# Mutating a nanobody against an Actinomycetes crystallin

The target is a crystallin from Actinomycetes, or possibly one domain of it: MTGRRAATTLWRPTGPTELALVRELDWRAWPPRLPEQPIFYPVLNEDYAVRIARDWNVKHDGAGYVTRFDVDTEFLSRYPVRQAGGRTILELWVPAEELDEFNAHIVGEIQVVHEFP

The starting nanobody, numbered sequentially rather than by an antibody scheme: QVQLQESGGGLVQPGSSLRLSCAASGFTFGDYTMHWVRQAPGKGPEWVSIISTDGTLTNYATSVKGRFSISRDNPSKTLYLQMNSLRPEDSAVYYCARESELKFSSNPLLWYDYRGQGTQVTVSS

Predicted structure:
Amino acid sequence: MTGRRAATTLWRPTGPTELALVRELDWRAWPPRLPEQPIFYPVLNEDYAVRIARDWNVKHDGAGYVTRFDVDTEFLSRYPVRQAGGRTILELWVPAEELDEFNAHIVGEIQVVHEFP
Amino acid sequence: QVQLQESGGGLVQPGSSLRLSCAASGFTFGDYTMHWVRQAPGKGPEWVSIISTDGTLTNYATSVKGRFSISRDNPSKTLYLQMNSLRPEDSAVYYCARESELKFSSNPLLWYDYRGQGTQVTVSS
Repeated sequence: MTGRRAATTLWRPTGPTELALVRELDWRAWPPRLPEQPIFYPVLNEDYAVRIARDWNVKHDGAGYVTRFDVDTEFLSRYPVRQAGGRTILELWVPAEELDEFNAHIVGEIQVVHEFP
Repeated sequence: QVQLQESGGGLVQPGSSLRLSCAASGFTFGDYTMHWVRQAPGKGPEWVSIISTDGTLTNYATSVKGRFSISRDNPSKTLYLQMNSLRPEDSAVYYCARESELKFSSNPLLWYDYRGQGTQVTVSS
């Protein structure tokens, strides 16, 4: 397995509007951030993504989804892991202006792994 | 009751510096990621800067990077924005804003759950 690049699994809770844009990008990229949205937040805990999608995205966006995608591990080293709300709630901060470069390091497709109506 | 109160704005000439402060009360300040957001007349809100709970990670809008510096002092529950080399296009009302867990929503009204009344910065010759 020489030459194989390591990949890190990330999750992101989202609503139907963003998911539709990911579909339009052929499940290969996250859409540009809205003007007041400075940070793209992938998360490292599936359980955290599930709680947000189920409890908040459903309530406020009409449905919730948890997505899963892999990113080149060496590339991700530029982003320190941030703790949100507890030691098992981990996220990355990808500045909006770096999102195009981040998308270029996604390995494979963005997958929907949970849906909440 | 959560309160945020900005201060330190004023009328200055281009090239000047200002330091904005935001006094926080009614919540555990050190537990929250904080932002600066500004709004010029006739424009929508523009994000300026973010700082992590412990102050160790910061980022800035491209328009202010290298000129502005965000900091926080958690014991005094105060957020700061040091603004150097001010330009006329920096003129705006500046707000400190507390980051919401609804930051994953497609509705931008939900990304910040509280902000202050703002402080006016005017850069004019």

All structures and binding outcomes here come from prediction, not from measurement.

## Trial 1: K103Y

The binder's K103, in CDR3, lies against target Y41 and forms a salt bridge with target E91. Carrying K103Y, the modelled complex appears far less stable than that of the starting design, which remains the current lead. The tyrosine cannot be placed with confidence. Losing the positive charge that pairs with E91 is a likely cause.

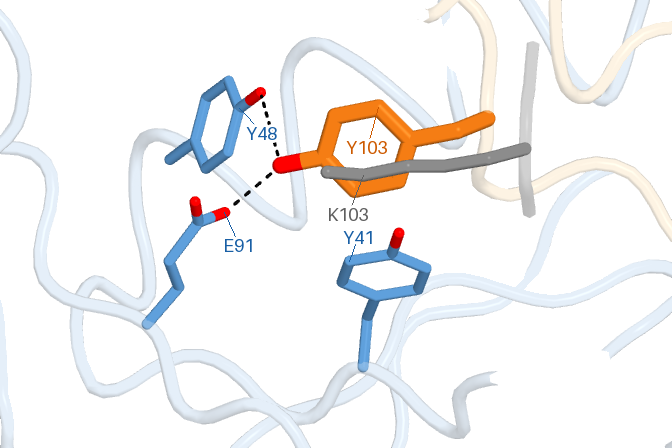
K103Y, with the old side chain in gray, the new one in orange, and target Y41, Y48 and E91 in blue. Only one of the repeated predictions is pictured each time, with dashes for its possible hydrogen bonds; the text counts only contacts that most of the models share.

## Trial 2: G30S and L102Y

G30 in CDR1 has no consistent target contact, while L102 in CDR3 rests on target W56 and H60. In our computational screen, the pair is predicted to strengthen binding, and both mutations are carried forward.

Y102 keeps the leucine's contacts, adds target I52 and N57, and hydrogen-bonds to target N57 and D61. S30 gains no steady partner. A ring tipped with a hydroxyl plausibly suits this partly greasy, partly polar helical surface, but neither mutation is tested alone.

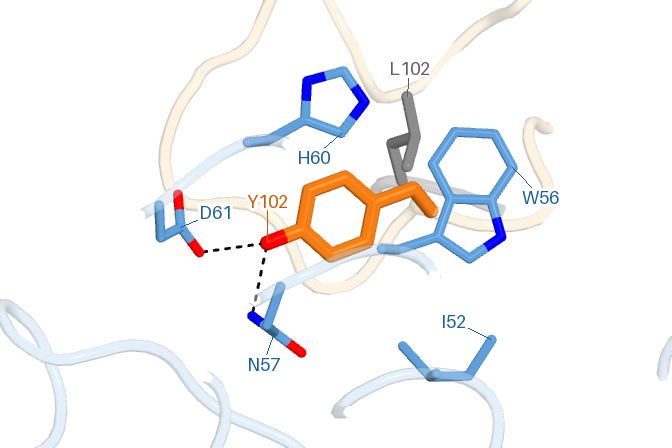
L102Y beside target I52, W56, N57, H60 and D61.

## Trial 3: S52K

S52 in CDR2 sits against target W93. In the prediction, the S52K variant seems to bind less strongly than the current lead. The lysine only grazes target Q83 and A84. Binder T33 also loses target W93, and binder K65 loses its salt bridge to target E97. A long, charged side chain probably fits poorly beside the tryptophan.

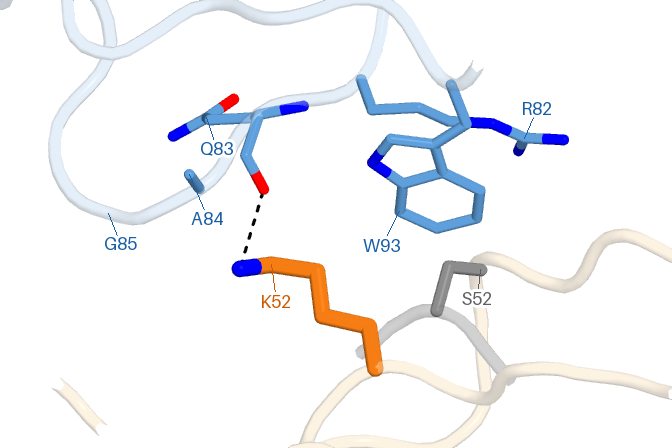
S52K with target R82, Q83, A84 and W93.

## Trial 4: E99S

E99 in CDR3 hydrogen-bonds to target Y41, although it lies near the like charge of target E91. With E99S included, the binder is expected to fall far short of the current lead. No reliable placement emerges for the serine. It may be too short to reach Y41, or the glutamate may help shape CDR3.

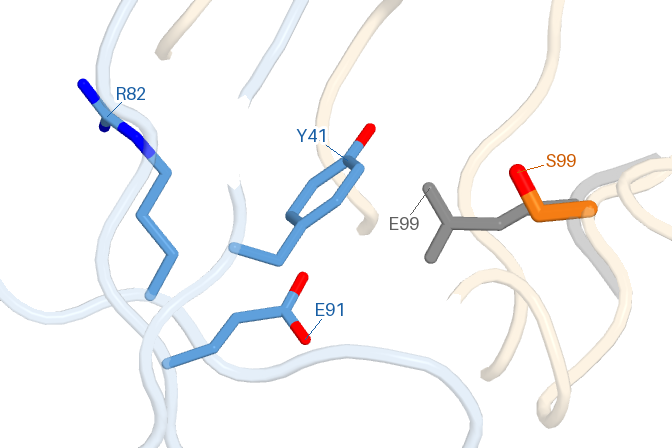
E99S with target Y41, R82 and E91.

## Trial 5: T33P and S52A

T33 in CDR1 and S52 in CDR2 both touch target W93. With T33P and S52A in place, the target is predicted to be engaged less well than by the current lead. P33 keeps W93 and adds target A84, but A52 only brushes target R82 and W93. The cost could come from proline's rigidity, the missing serine hydroxyl, or both.

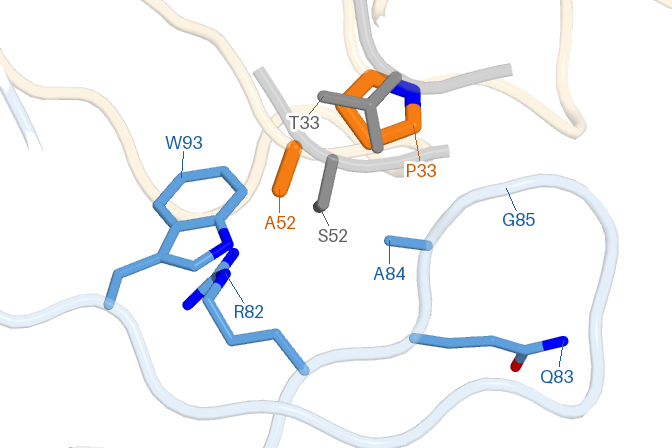
T33P and S52A with target R82, A84 and W93.

## Trial 6: H35Y

H35 in CDR1 makes only glancing contact with target Y41. Placed in the current lead, H35Y seems inconsequential for predicted binding and is not kept.

Y35 and binder I50 now touch target P38, while binder W47 reaches target E36 and hydrogen-bonds to the backbone of target P35. However, binder E101 loses its salt bridge to target R51, so the gains and the loss may cancel.

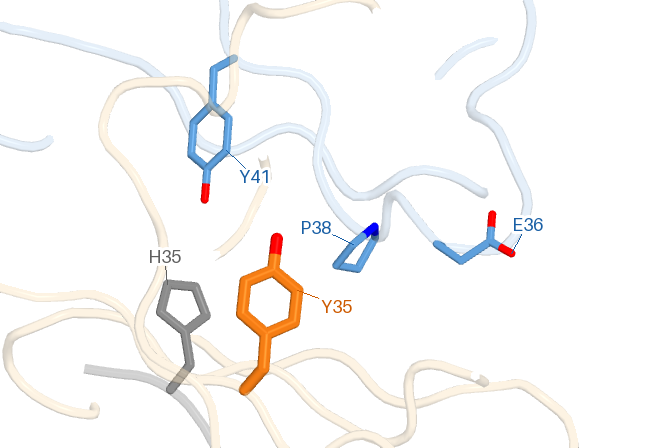
H35Y with target E36, P38 and Y41.

## Trial 7: L57A

L57 in CDR2 leans on target R82 and W93. Carrying L57A, the modelled complex appears more stable than that of the current lead, so the mutation is kept. The alanine touches only R82. The contacts do not explain the gain, though the leucine may have crowded these large target side chains.

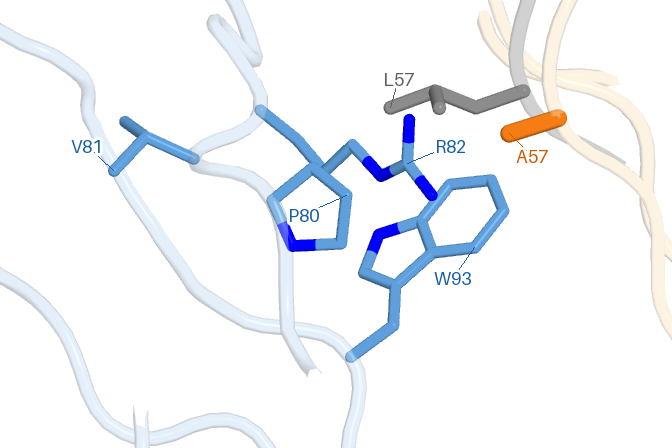
L57A with target R82 and W93.

## Trial 8: E101I

E101 in CDR3 forms a salt bridge with target R51, lies against target I52 and W56, and hydrogen-bonds to W56. E101I is predicted to weaken binding relative to the current lead. Isoleucine preserves the nonpolar contacts but can make neither polar one, which probably explains the decline. Binder S105 also loses its backbone hydrogen bond to target Q37.

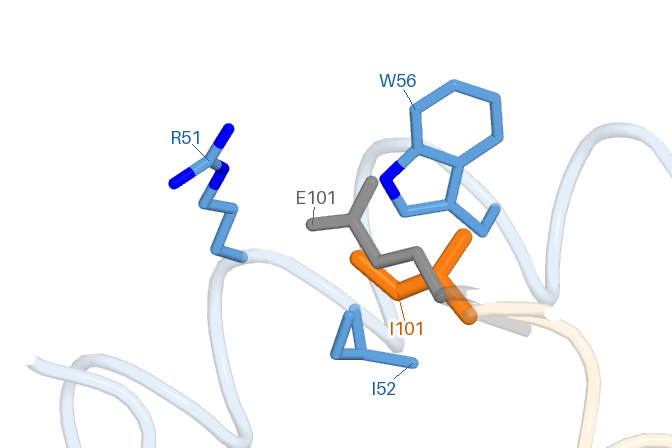
E101I with target R51, I52 and W56.

## Trial 9: E101Y

The same glutamate, partner to target R51, I52 and W56, now becomes tyrosine. As modelled, the E101Y variant seems to bind less strongly than the current lead. Y101 retains only I52, and its binder neighbor Y102 loses its hydrogen bonds to target N57 and D61. Besides lacking the charge, the ring may displace that neighbor.

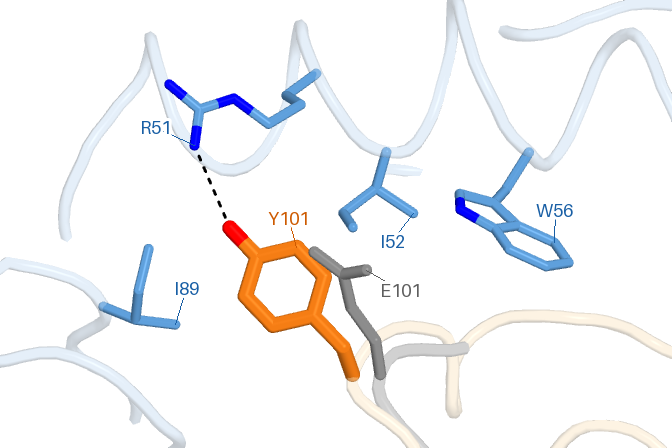
E101Y with target R51, I52, W56 and I89.

## Trial 10: E101P

Proline next replaces the glutamate that meets target R51, I52 and W56. As long as E101P is included, the binder is expected to underperform the current lead. P101 touches only W56, and binder Y102 loses target I52 along with its hydrogen bonds. All three replacements forfeit the salt bridge and disturb other CDR3 contacts, suggesting that the glutamate also helps position the loop.

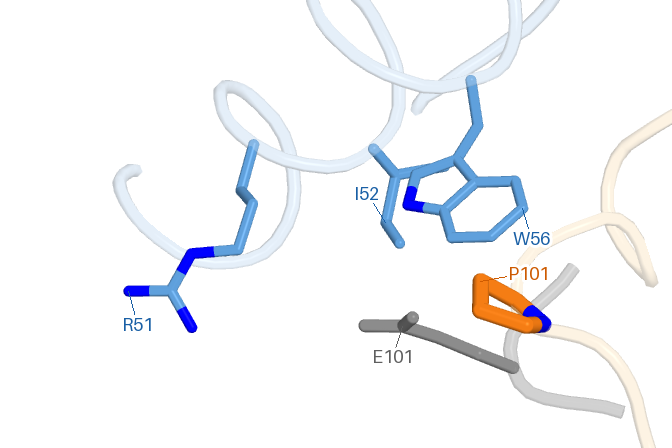
E101P with target R51, I52 and W56.

## Trial 11: I50L

I50 in CDR2 nestles against target I39 and W93. With I50L in place, predicted engagement is about as good as with the current lead, which keeps its isoleucine. Leucine reaches the same partners, although binder K65 loses its salt bridge to target E97. This hydrophobic patch apparently accepts either isomer.

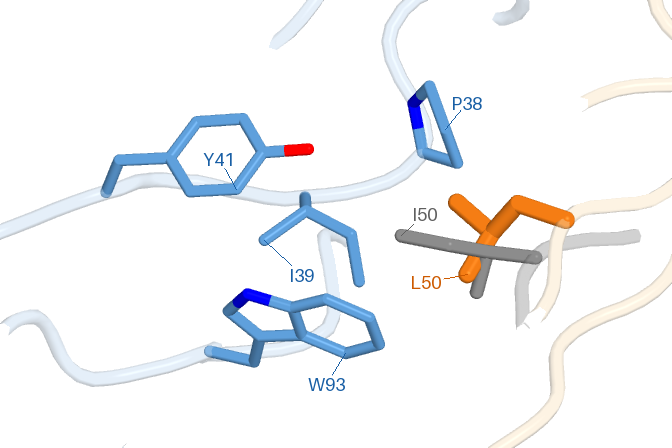
I50L with target P38, I39, Y41 and W93.

## Trial 12: Y32R

Y32 in CDR1 has no lasting contact with the target. Placed in the current lead, Y32R seems favorable to predicted binding and is carried forward. The arginine finds no steady partner either, and binder E101 loses its hydrogen bond to target W56. The contacts leave this improvement unexplained.

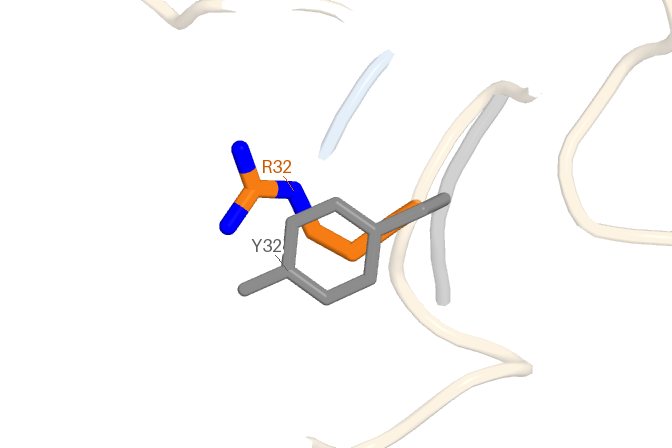
Y32R, with no target residue near enough to be drawn.

## Trial 13: S105N

S105 in CDR3 makes a backbone hydrogen bond to target Q37. Carrying S105N, the modelled complex appears far less stable than that of the current lead. Asparagine keeps that bond, so the contacts do not account for the drop. One possibility is that the loop needs a very small residue here.

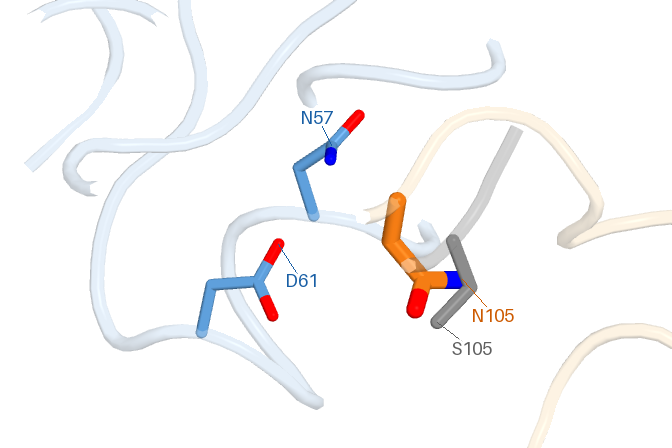
S105N with target N57 and D61.

## Trial 14: W111Y

W111 in CDR3 lies along E36 and Q37 in a target loop. Our computation predicts that W111Y weakens binding relative to the current lead. Tyrosine touches and hydrogen-bonds to Q37, while E36 is contacted by binder P108 instead. Binder E101 loses target R51 and I52, hinting that the smaller ring lets CDR3 shift.

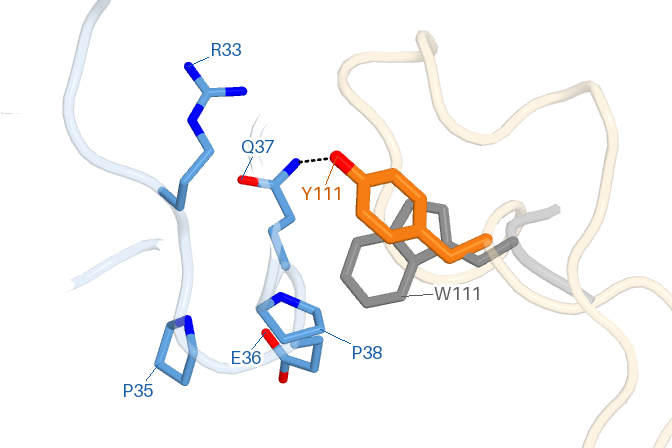
W111Y with target P35, E36, Q37 and P38.

## Trial 15: A57G

In the current lead, A57 in CDR2 touches both R82 and W93 of the target. In the prediction, the A57G variant seems to bind more strongly, and it becomes the current lead.

Glycine scarcely reaches either residue, while binder E101 regains its hydrogen bond to target W56. As with L57A, less bulk is favored, perhaps because it lets the rest of the binder settle into place.

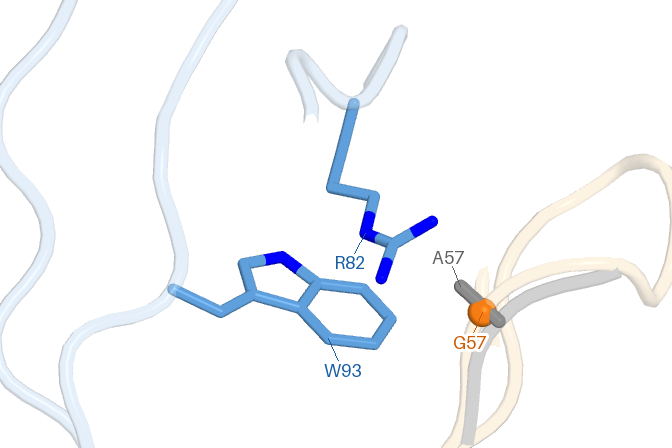
A57G with target R82 and W93.

## Trial 16: F104D

F104 in CDR3 sits among target P13, Y41, V43, Y48 and I52. With F104D included, the binder is expected to trail the current lead by a wide margin.

The aspartate leaves this hydrophobic cluster and lies near the acidic target residues E18 and D61. Binder E101 loses target W56, and binder Y102 its hydrogen bond to target N57. Lost packing and charge repulsion probably outweigh binder P108's new contacts with target L34 and Q37.

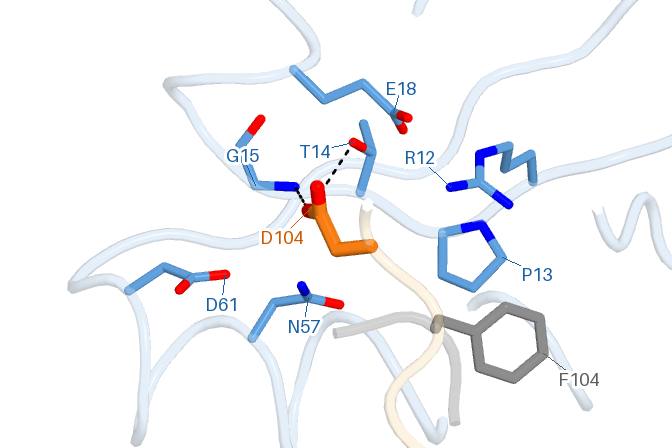
F104D with target P13, E18, N57 and D61.

## Trial 17: S105V

Binder S105, with its backbone hydrogen bond to target Q37, now becomes valine. With S105V in place, the target is predicted to be engaged less well than by the current lead.

Valine trades Q37 for target W56 and H60, and binder F104 and S106 gain hydrogen bonds to target N57 and D61, respectively. Yet binder E101 and Y102 both lose target I52, and E101 stops resting on W56. The larger residue seems to push CDR3 into a poorer arrangement.

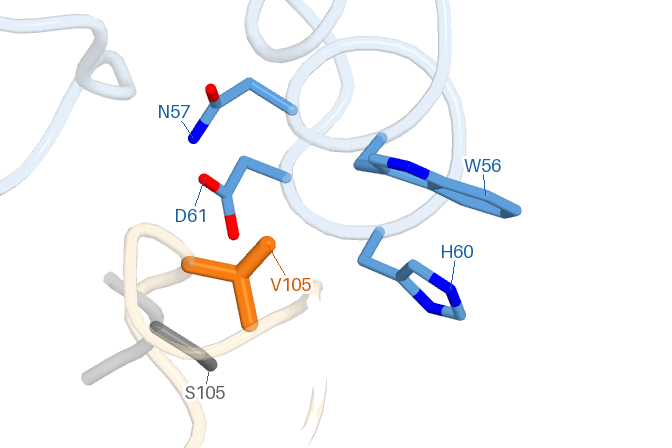
S105V with target W56, N57, H60 and D61.

## Trial 18: W111E

Glutamate replaces binder W111, which rests on target E36 and Q37. Placed in the current lead, W111E seems unfavorable to predicted binding.

E111 keeps Q37 and hydrogen-bonds to target Y41. Despite further new contacts elsewhere, binder E101 loses its polar links to target R51 and W56, and binder Y102 loses target I52. Both replacements of W111 cost the R51 salt bridge, so the broad ring may brace CDR3.

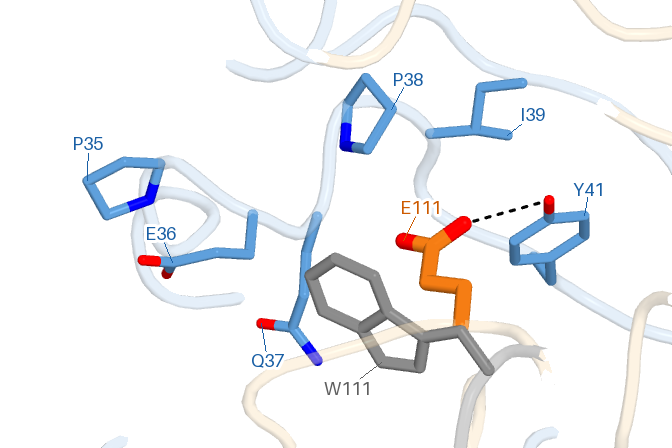
W111E with target E36, Q37 and Y41.

## The final design: G30S, Y32R, L57G and L102Y

The best design overall is the lead from trial 15, which is predicted to bind far better than the starting nanobody.

Its sequence: QVQLQESGGGLVQPGSSLRLSCAASGFTFSDRTMHWVRQAPGKGPEWVSIISTDGTGTNYATSVKGRFSISRDNPSKTLYLQMNSLRPEDSAVYYCARESEYKFSSNPLLWYDYRGQGTQVTVSS

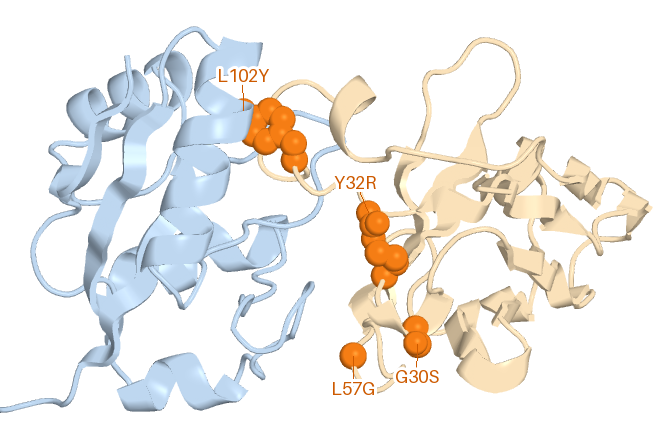
The whole final complex, with the target in pale blue, the binder in pale orange, and side chains that differ from the start as orange spheres.

## What this target wants from a binder

The predictions favor an interface carried mainly by CDR3. They prefer glutamate at binder position 101 for target R51, lysine at 103 for target E91, and phenylalanine at 104 for the hydrophobic cluster around target Y41 and V43. Tyrosine at 102, tested only alongside G30S, appears to suit the target surface from I52 to D61. Glutamate at 99, serine at 105 and tryptophan at 111 are also preferred, possibly because they support the loop's shape.

Around target W93, the predictions favor keeping binder T33 and S52, with isoleucine or leucine at 50 and as little side chain as possible at 57. Arginine at 32 is favored without a steady target contact.

They argue against removing the charges at binder positions 99, 101 and 103, putting an acid at 104, enlarging 52 or 105, and shrinking 111. New contacts offer no predicted gain in these trials when they come at the expense of the salt bridge to target R51 or the CDR3 packing on target I52.